The target, the DNA repair protein RecO from Alphaproteobacteria: MKWDDTGLILSSRRHGDNSLILSVLTMKHGKHSGFVRHKVTKKNSFIYEIGNVLDLTWTGRLEDQLGYYRCELIKSYSYNFFDNPLNLLALNSFCEMQNNFLPERESYKNLYRESLHFLKIVNYNNFDWLCDYIRWELKFLAELGYGIDLTSCAVTGQKEDLSFVSPKTGRAISASAAGVWKKRLLALPRFLVNSNISNIDKNSIIDGINLTSFFLKKHLSMLGLKLPGSRDRFINEIHKINLD

The starting design, a 94-residue minibinder: MSREERRREVEKFRREMAEVLVEADISPEKKWPAIVEKLRELVEETPSEVVAELYDEQVANLRRIGEEQGPALERLLPSVEEELLFKYRIYGGR

The site ran from C153 to L185 of RecO and consisted mostly of loops; residues in that range are the target's, and all lower numbers are the binder's. Binder helix 1 laid V22 against V155, I173, A177 and W181, with E23 and I26 also meeting the tryptophan and D25 hydrogen-bonding to S166. From helix 3, R64 reached the backbone of V155 and T156, E68 paired with R171, and Q69 bonded to K168. All structures and binding effects described here were computed, not measured.

## Design 1: I26A

I26A was predicted to bind far worse than the starting design, the first parent. The isoleucine, at the end of helix 1, had rested against W181 and R184. Alanine still touched R184 and made a backbone hydrogen bond to it, but no longer reached W181. Losing that nonpolar cover for the indole probably outweighed a new contact between V22 and A178.

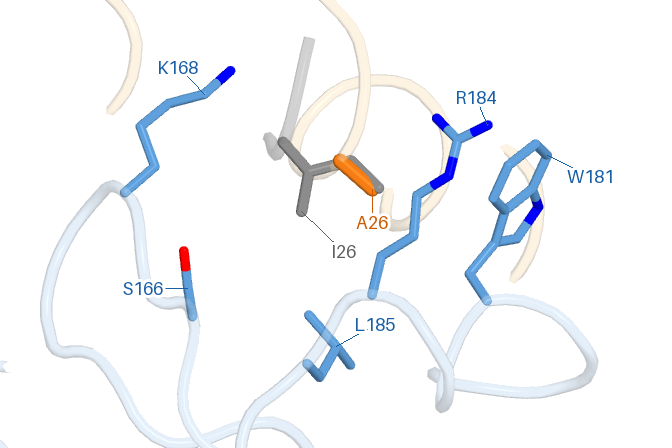
I26A, with the old side chain in gray, the new one in orange, and target residues including W181 and R184 in blue. Dashes in these pictures mark polar contacts in a single prediction; a bond that most other predictions lack is treated as absent in the text.

## Design 2: A18Y and R64G

The calculation strongly disfavored A18Y with R64G, and could not place the binder reliably. In the parent, A18 sat against A177, while R64 lay along A154 and G157 and bonded to the backbone between them. Tyrosine may have been too large, and glycine both removed the arginine side chain and could have loosened helix 3. Either might account for the loss.

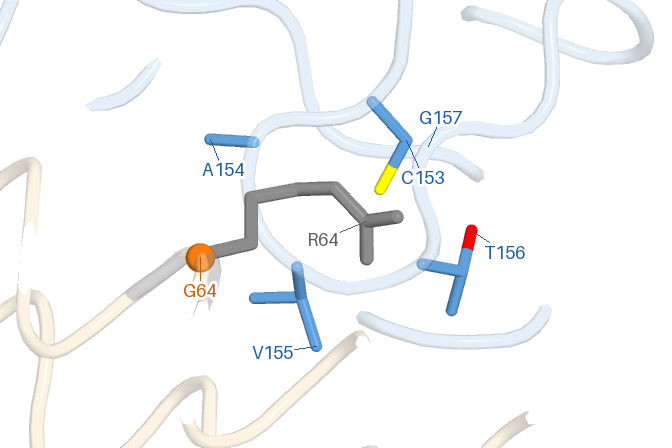
R64G laid onto the parent's pose, beside target residues C153 through G157.

## Design 3: I26Q and S27W

Together, I26Q and S27W were expected to reduce affinity sharply. No dependable complex emerged, so only the old contacts offered clues. Glutamine put a polar amide where isoleucine had met W181, and tryptophan added bulk to the binder loop whose backbone had bonded to K168.

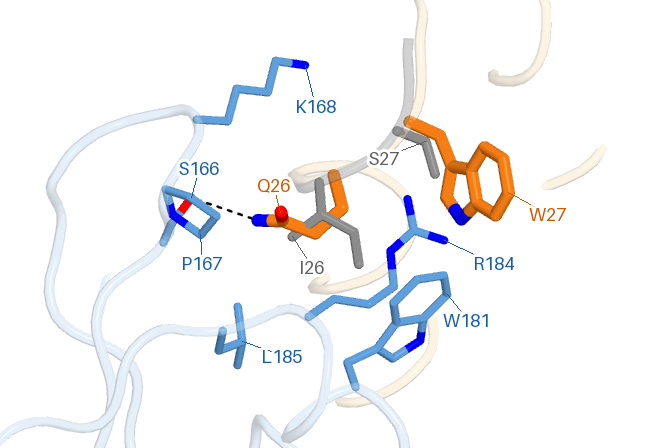
I26Q and S27W near target residues K168, W181 and R184.

## Design 4: E19T, V22T and N61F

The combination of E19T, V22T and N61F was inferior to the parent by the score. T19 kept the main-chain bond to W181 but lost glutamate's contacts with G179 and V180. T22 held I173 and W181 and bonded to the A177 backbone, but let go of V155. On helix 3, F61 settled against T156, and E68 picked up T169. A hydroxyl in the nonpolar patch around position 22 was a plausible cost, though the mutations were not separated.

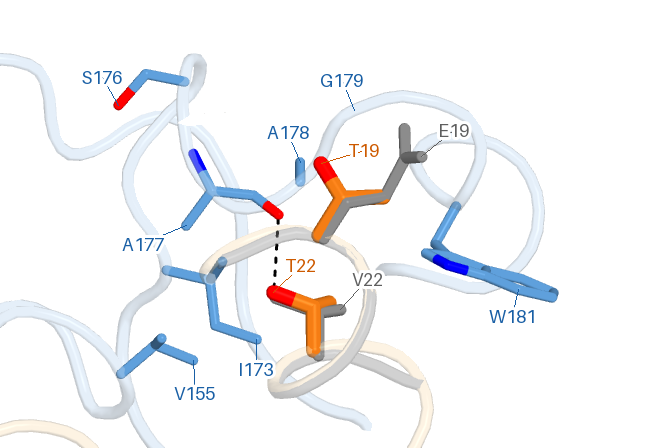
V22T and E19T with target residues V155, I173, A177, G179 and W181.

## Design 5: I26L

I26L left predicted binding essentially unchanged and was not kept. Leucine preserved the contacts with W181 and R184 and added P167 and L185, while V22 lost V155. Set beside the alanine result, this suggested that the position needed a sizable aliphatic group, with some freedom of shape.

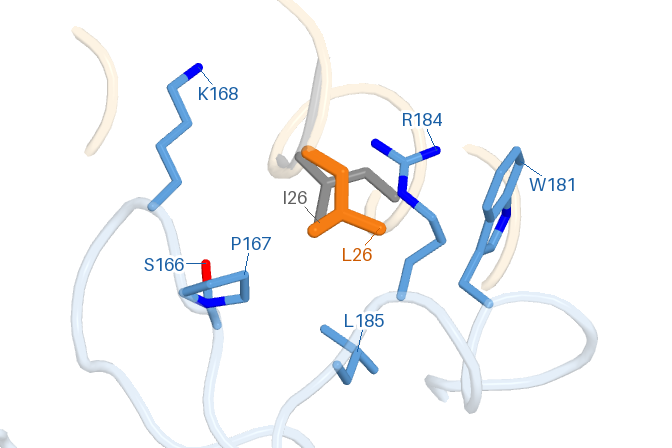
I26L among target residues P167, W181, R184 and L185.

## Design 6: K30E

K30E was predicted to boost binding, and this design became the parent. Neither side chain at this helix 2 position made a lasting contact with RecO, so contacts did not explain the gain. The charge reversal may have suited a site bearing K168, R171 and R184.

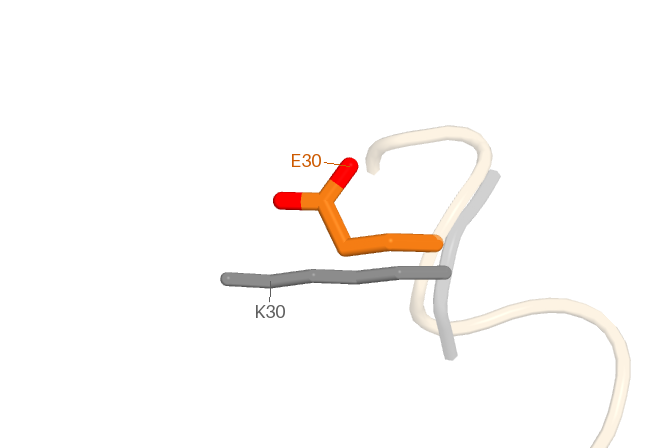
K30E, with no target residue close enough to be drawn.

## Design 7: D25T

With D25T, the binder was expected to lose much of its affinity. The helix 1 aspartate had hydrogen-bonded to S166, whereas threonine only grazed that serine, V155, K168 and T169. Its shorter polar reach probably could not replace the carboxylate as an acceptor.

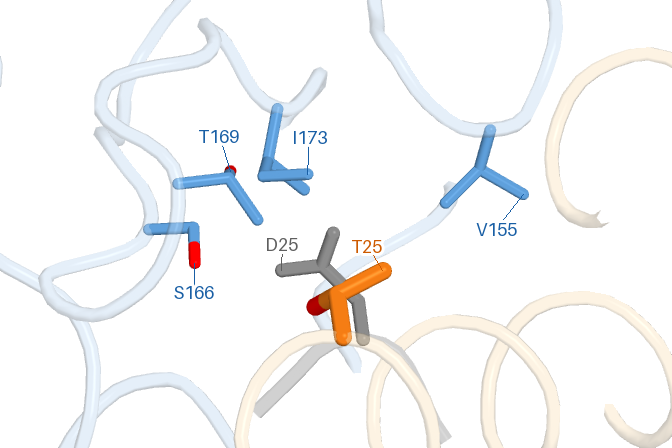
D25T beside target residues V155, S166, T169 and I173.

## Design 8: S48P

The calculation was indifferent to S48P, and serine stayed. This helix 3 position lay away from the target with either residue. Proline often disrupts helices but was apparently tolerated here.

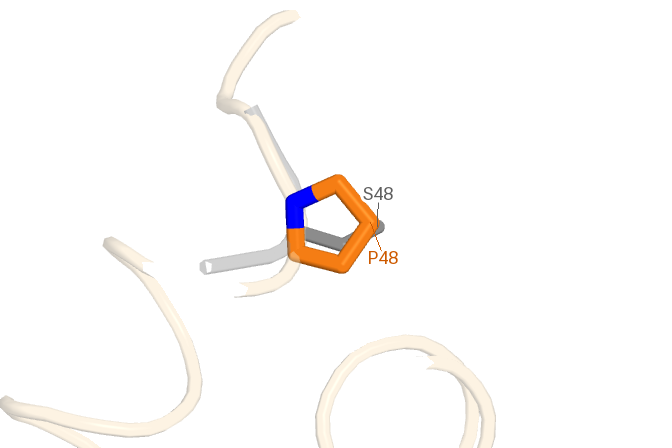
S48P, with no target residue within drawing distance.

## Design 9: I65L and E68I

Pairing I65L with E68I gave a design superior by the score, and both helix 3 mutations were carried forward. Position 65 only brushed A154 before and after. I68 gave up the salt bridge to R171 but still lay against that residue, and it added A154 and T169. Nonpolar packing may have been worth more than an ion pair competing with water, although a contribution from L65 could not be excluded.

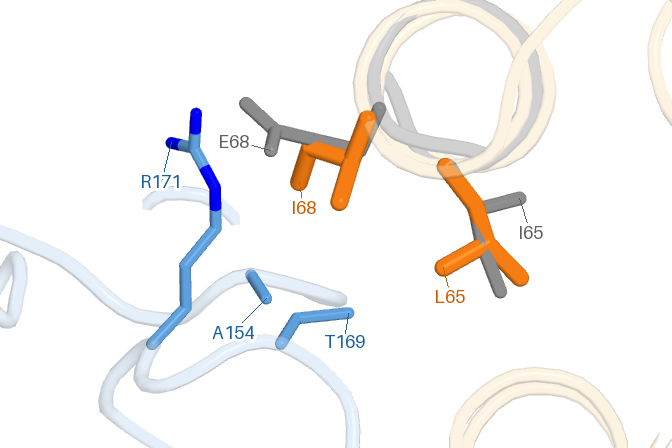
E68I and I65L facing target residues A154, T169 and R171.

## Design 10: E19Q and V20L

E19Q plus V20L was predicted to diminish binding relative to the new parent. Q19 retained the G179 contact and the main-chain bond to W181, but neither touched nor bonded to V180. Position 20 had no persistent target partner as valine or leucine, so any effect there was presumably indirect.

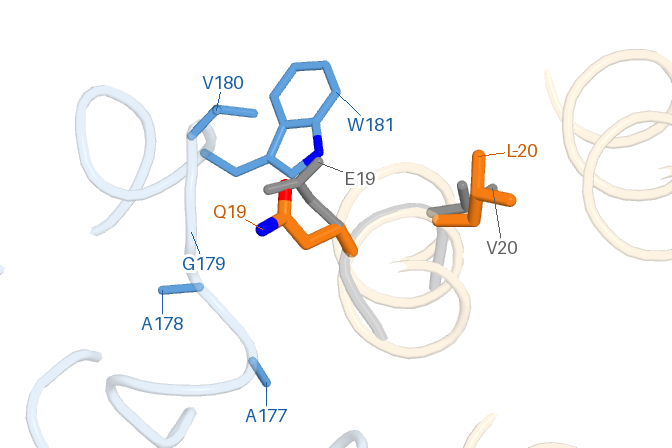
E19Q and V20L near target residues G179, V180 and W181.

## Design 11: E19Q and E41R

Combining E19Q with E41R came out about level by the score, and the parent stood. Glutamine again lost V180, and position 41 on helix 2 engaged RecO in neither form. The V180 contacts looked dispensable, unless R41 was compensating.

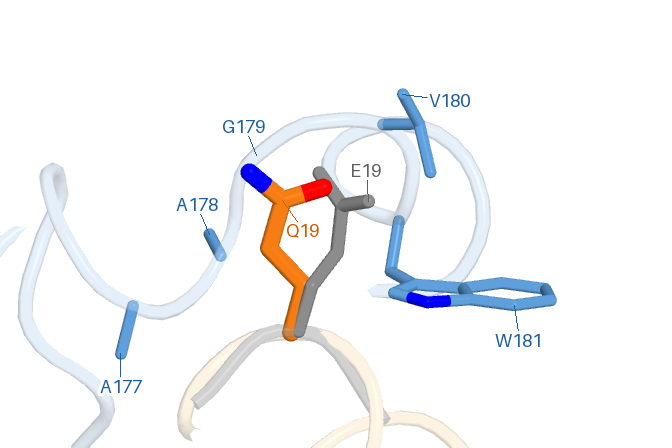
E19Q alongside target residues A177 through W181.

## Design 12: Q69N

Q69N had little effect on expected affinity and was not adopted. The shorter amide still hydrogen-bonded to K168, consistent with a conservative exchange. D25 gained a bond to T169 without evident benefit.

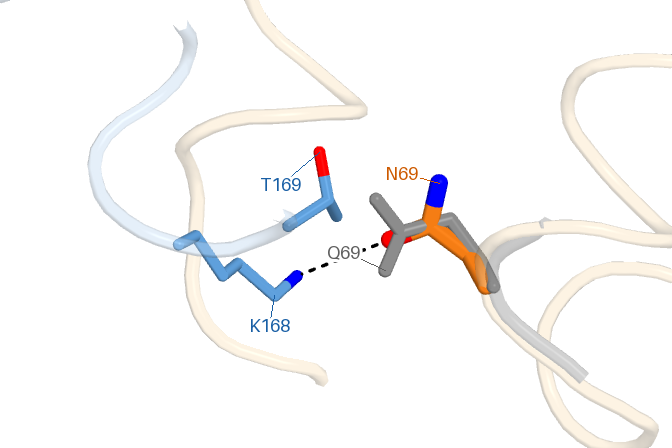
Q69N with target residues K168 and T169.

## Design 13: E19Q

On its own, E19Q was neither favored nor disfavored by the calculation, so the parent remained. The V180 contacts disappeared once more, while N61 came against T156. This pointed to V20L, alone or in combination with Q19, as the liability in design 10.

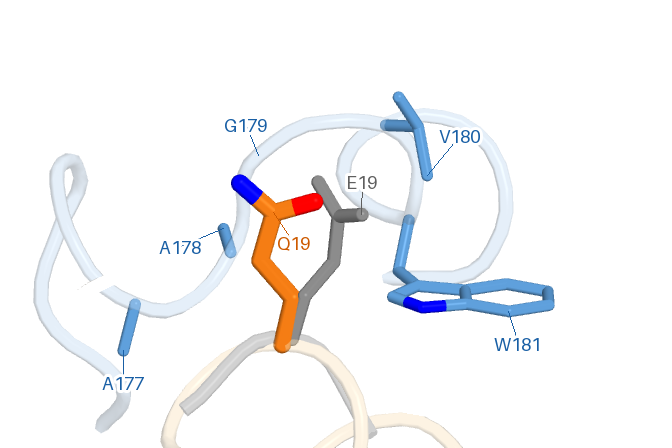
E19Q opposite target residues G179, V180 and W181.

## Design 14: E19T, E23I and R64K

A design carrying E19T, E23I and R64K was predicted to bind much worse, and its position on RecO was uncertain. The parent's glutamates had contacted the stretch from G179 to W181, and R64 had bonded to the backbone of V155 and T156. Lysine keeps the charge but lacks arginine's flat array of hydrogen-bond donors. That could have mattered, as could adding two β-branched residues to helix 1.

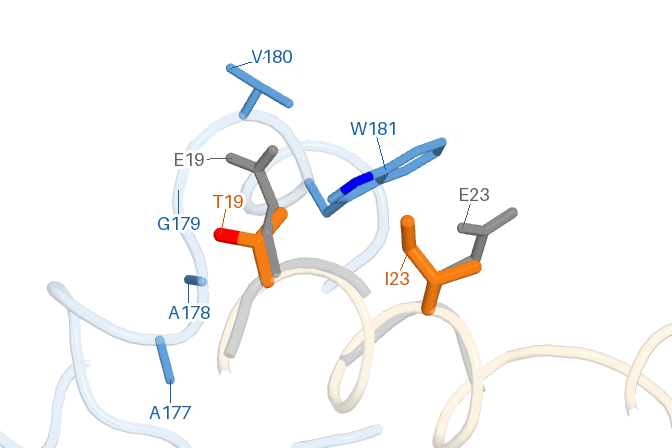
E19T and E23I near target residues A177 through W181.

## Design 15: L65N

L65N was heavily disfavored by the calculation and yielded no trustworthy binding mode. Leucine's marginal contact with A154 hardly explained so large a change. Since isoleucine had also served here, a hydrophobic side chain may have been supporting helix 3 in a way that polar asparagine could not.

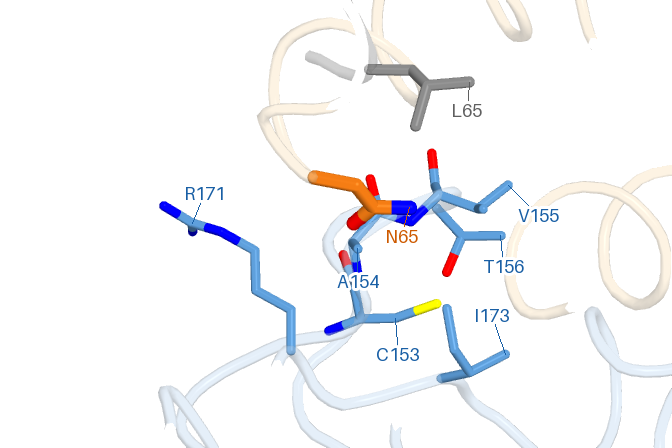
L65N laid onto the parent's pose, near target residues A154, V155, R171 and I173.

## Design 16: E19I and Q69T

E19I with Q69T proved far inferior by the score. I19 kept G179 and the main-chain bond to W181 but lost V180, while T69 lost the K168 bond and merely skimmed T169. Losing V180 had been harmless with glutamine, so that alone was an unlikely cause. Both new residues were β-branched and may have strained their helices.

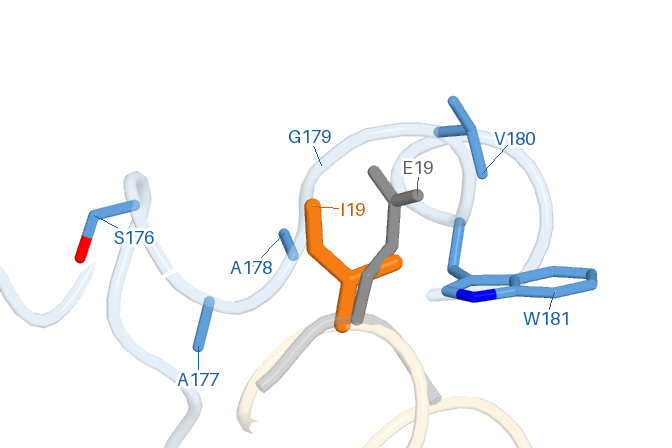
E19I beside target residues S176 through W181.

## Design 17: E19Q, Q69L and F86K

E19Q, Q69L and F86K together were expected to enhance affinity, and all were kept. This time Q19 preserved the bond to the V180 backbone. L69 gave up the K168 hydrogen bond and made only glancing contact there and at T169, while position 86 on helix 4 stayed off the interface. Elsewhere, the D25 backbone gained a bond to K168, and V22 lost V155. As E19Q alone had been neutral, the gain presumably involved L69, K86 or the combination, but the contacts gave no clear reason.

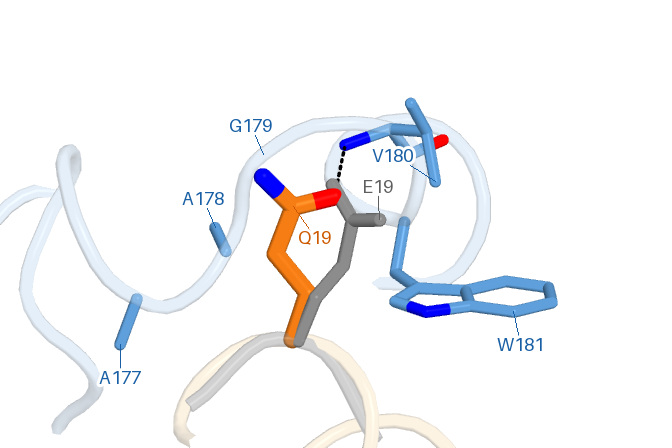
E19Q with target residues G179, V180 and W181.

## The final design

Design 17 was the best overall and was predicted to bind far better than the start. It carried E19Q, K30E, I65L, E68I, Q69L and F86K, and its complex was modelled with confidence.

Its sequence: MSREERRREVEKFRREMAQVLVEADISPEEKWPAIVEKLRELVEETPSEVVAELYDEQVANLRRLGEILGPALERLLPSVEEELLKKYRIYGGR

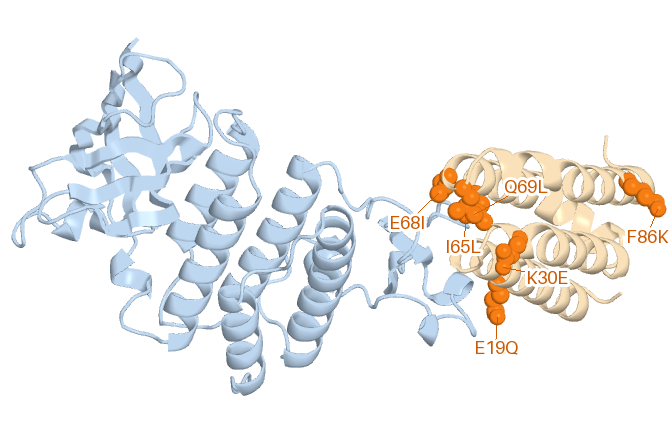
The whole final complex, with the target in pale blue, the binder in pale orange, and side chains that differ from the start as orange spheres.

## What this target wanted

On helix 1, the predictions favored nonpolar side chains against V155, I173, A177 and W181, supplied by A18, L21, V22 and isoleucine or leucine at 26. Aspartate at 25 provided the bond to S166, and position 19 accepted glutamate or glutamine. On helix 3, they favored keeping R64 against the backbone of V155 and T156, with aliphatic residues at 65 and 68. Position 69 did not need its hydrogen bond, and away from the interface glutamate was preferred to lysine at 30.

The clearest things to avoid, each tested alone, were alanine at 26, threonine at 25 and asparagine at 65. Replacing R64, adding bulk at 18, 20 or 27, making 22 or 26 polar, and placing β-branched residues at 19, 23 or 69 were also disfavored, but only in combinations, so those warnings were less certain.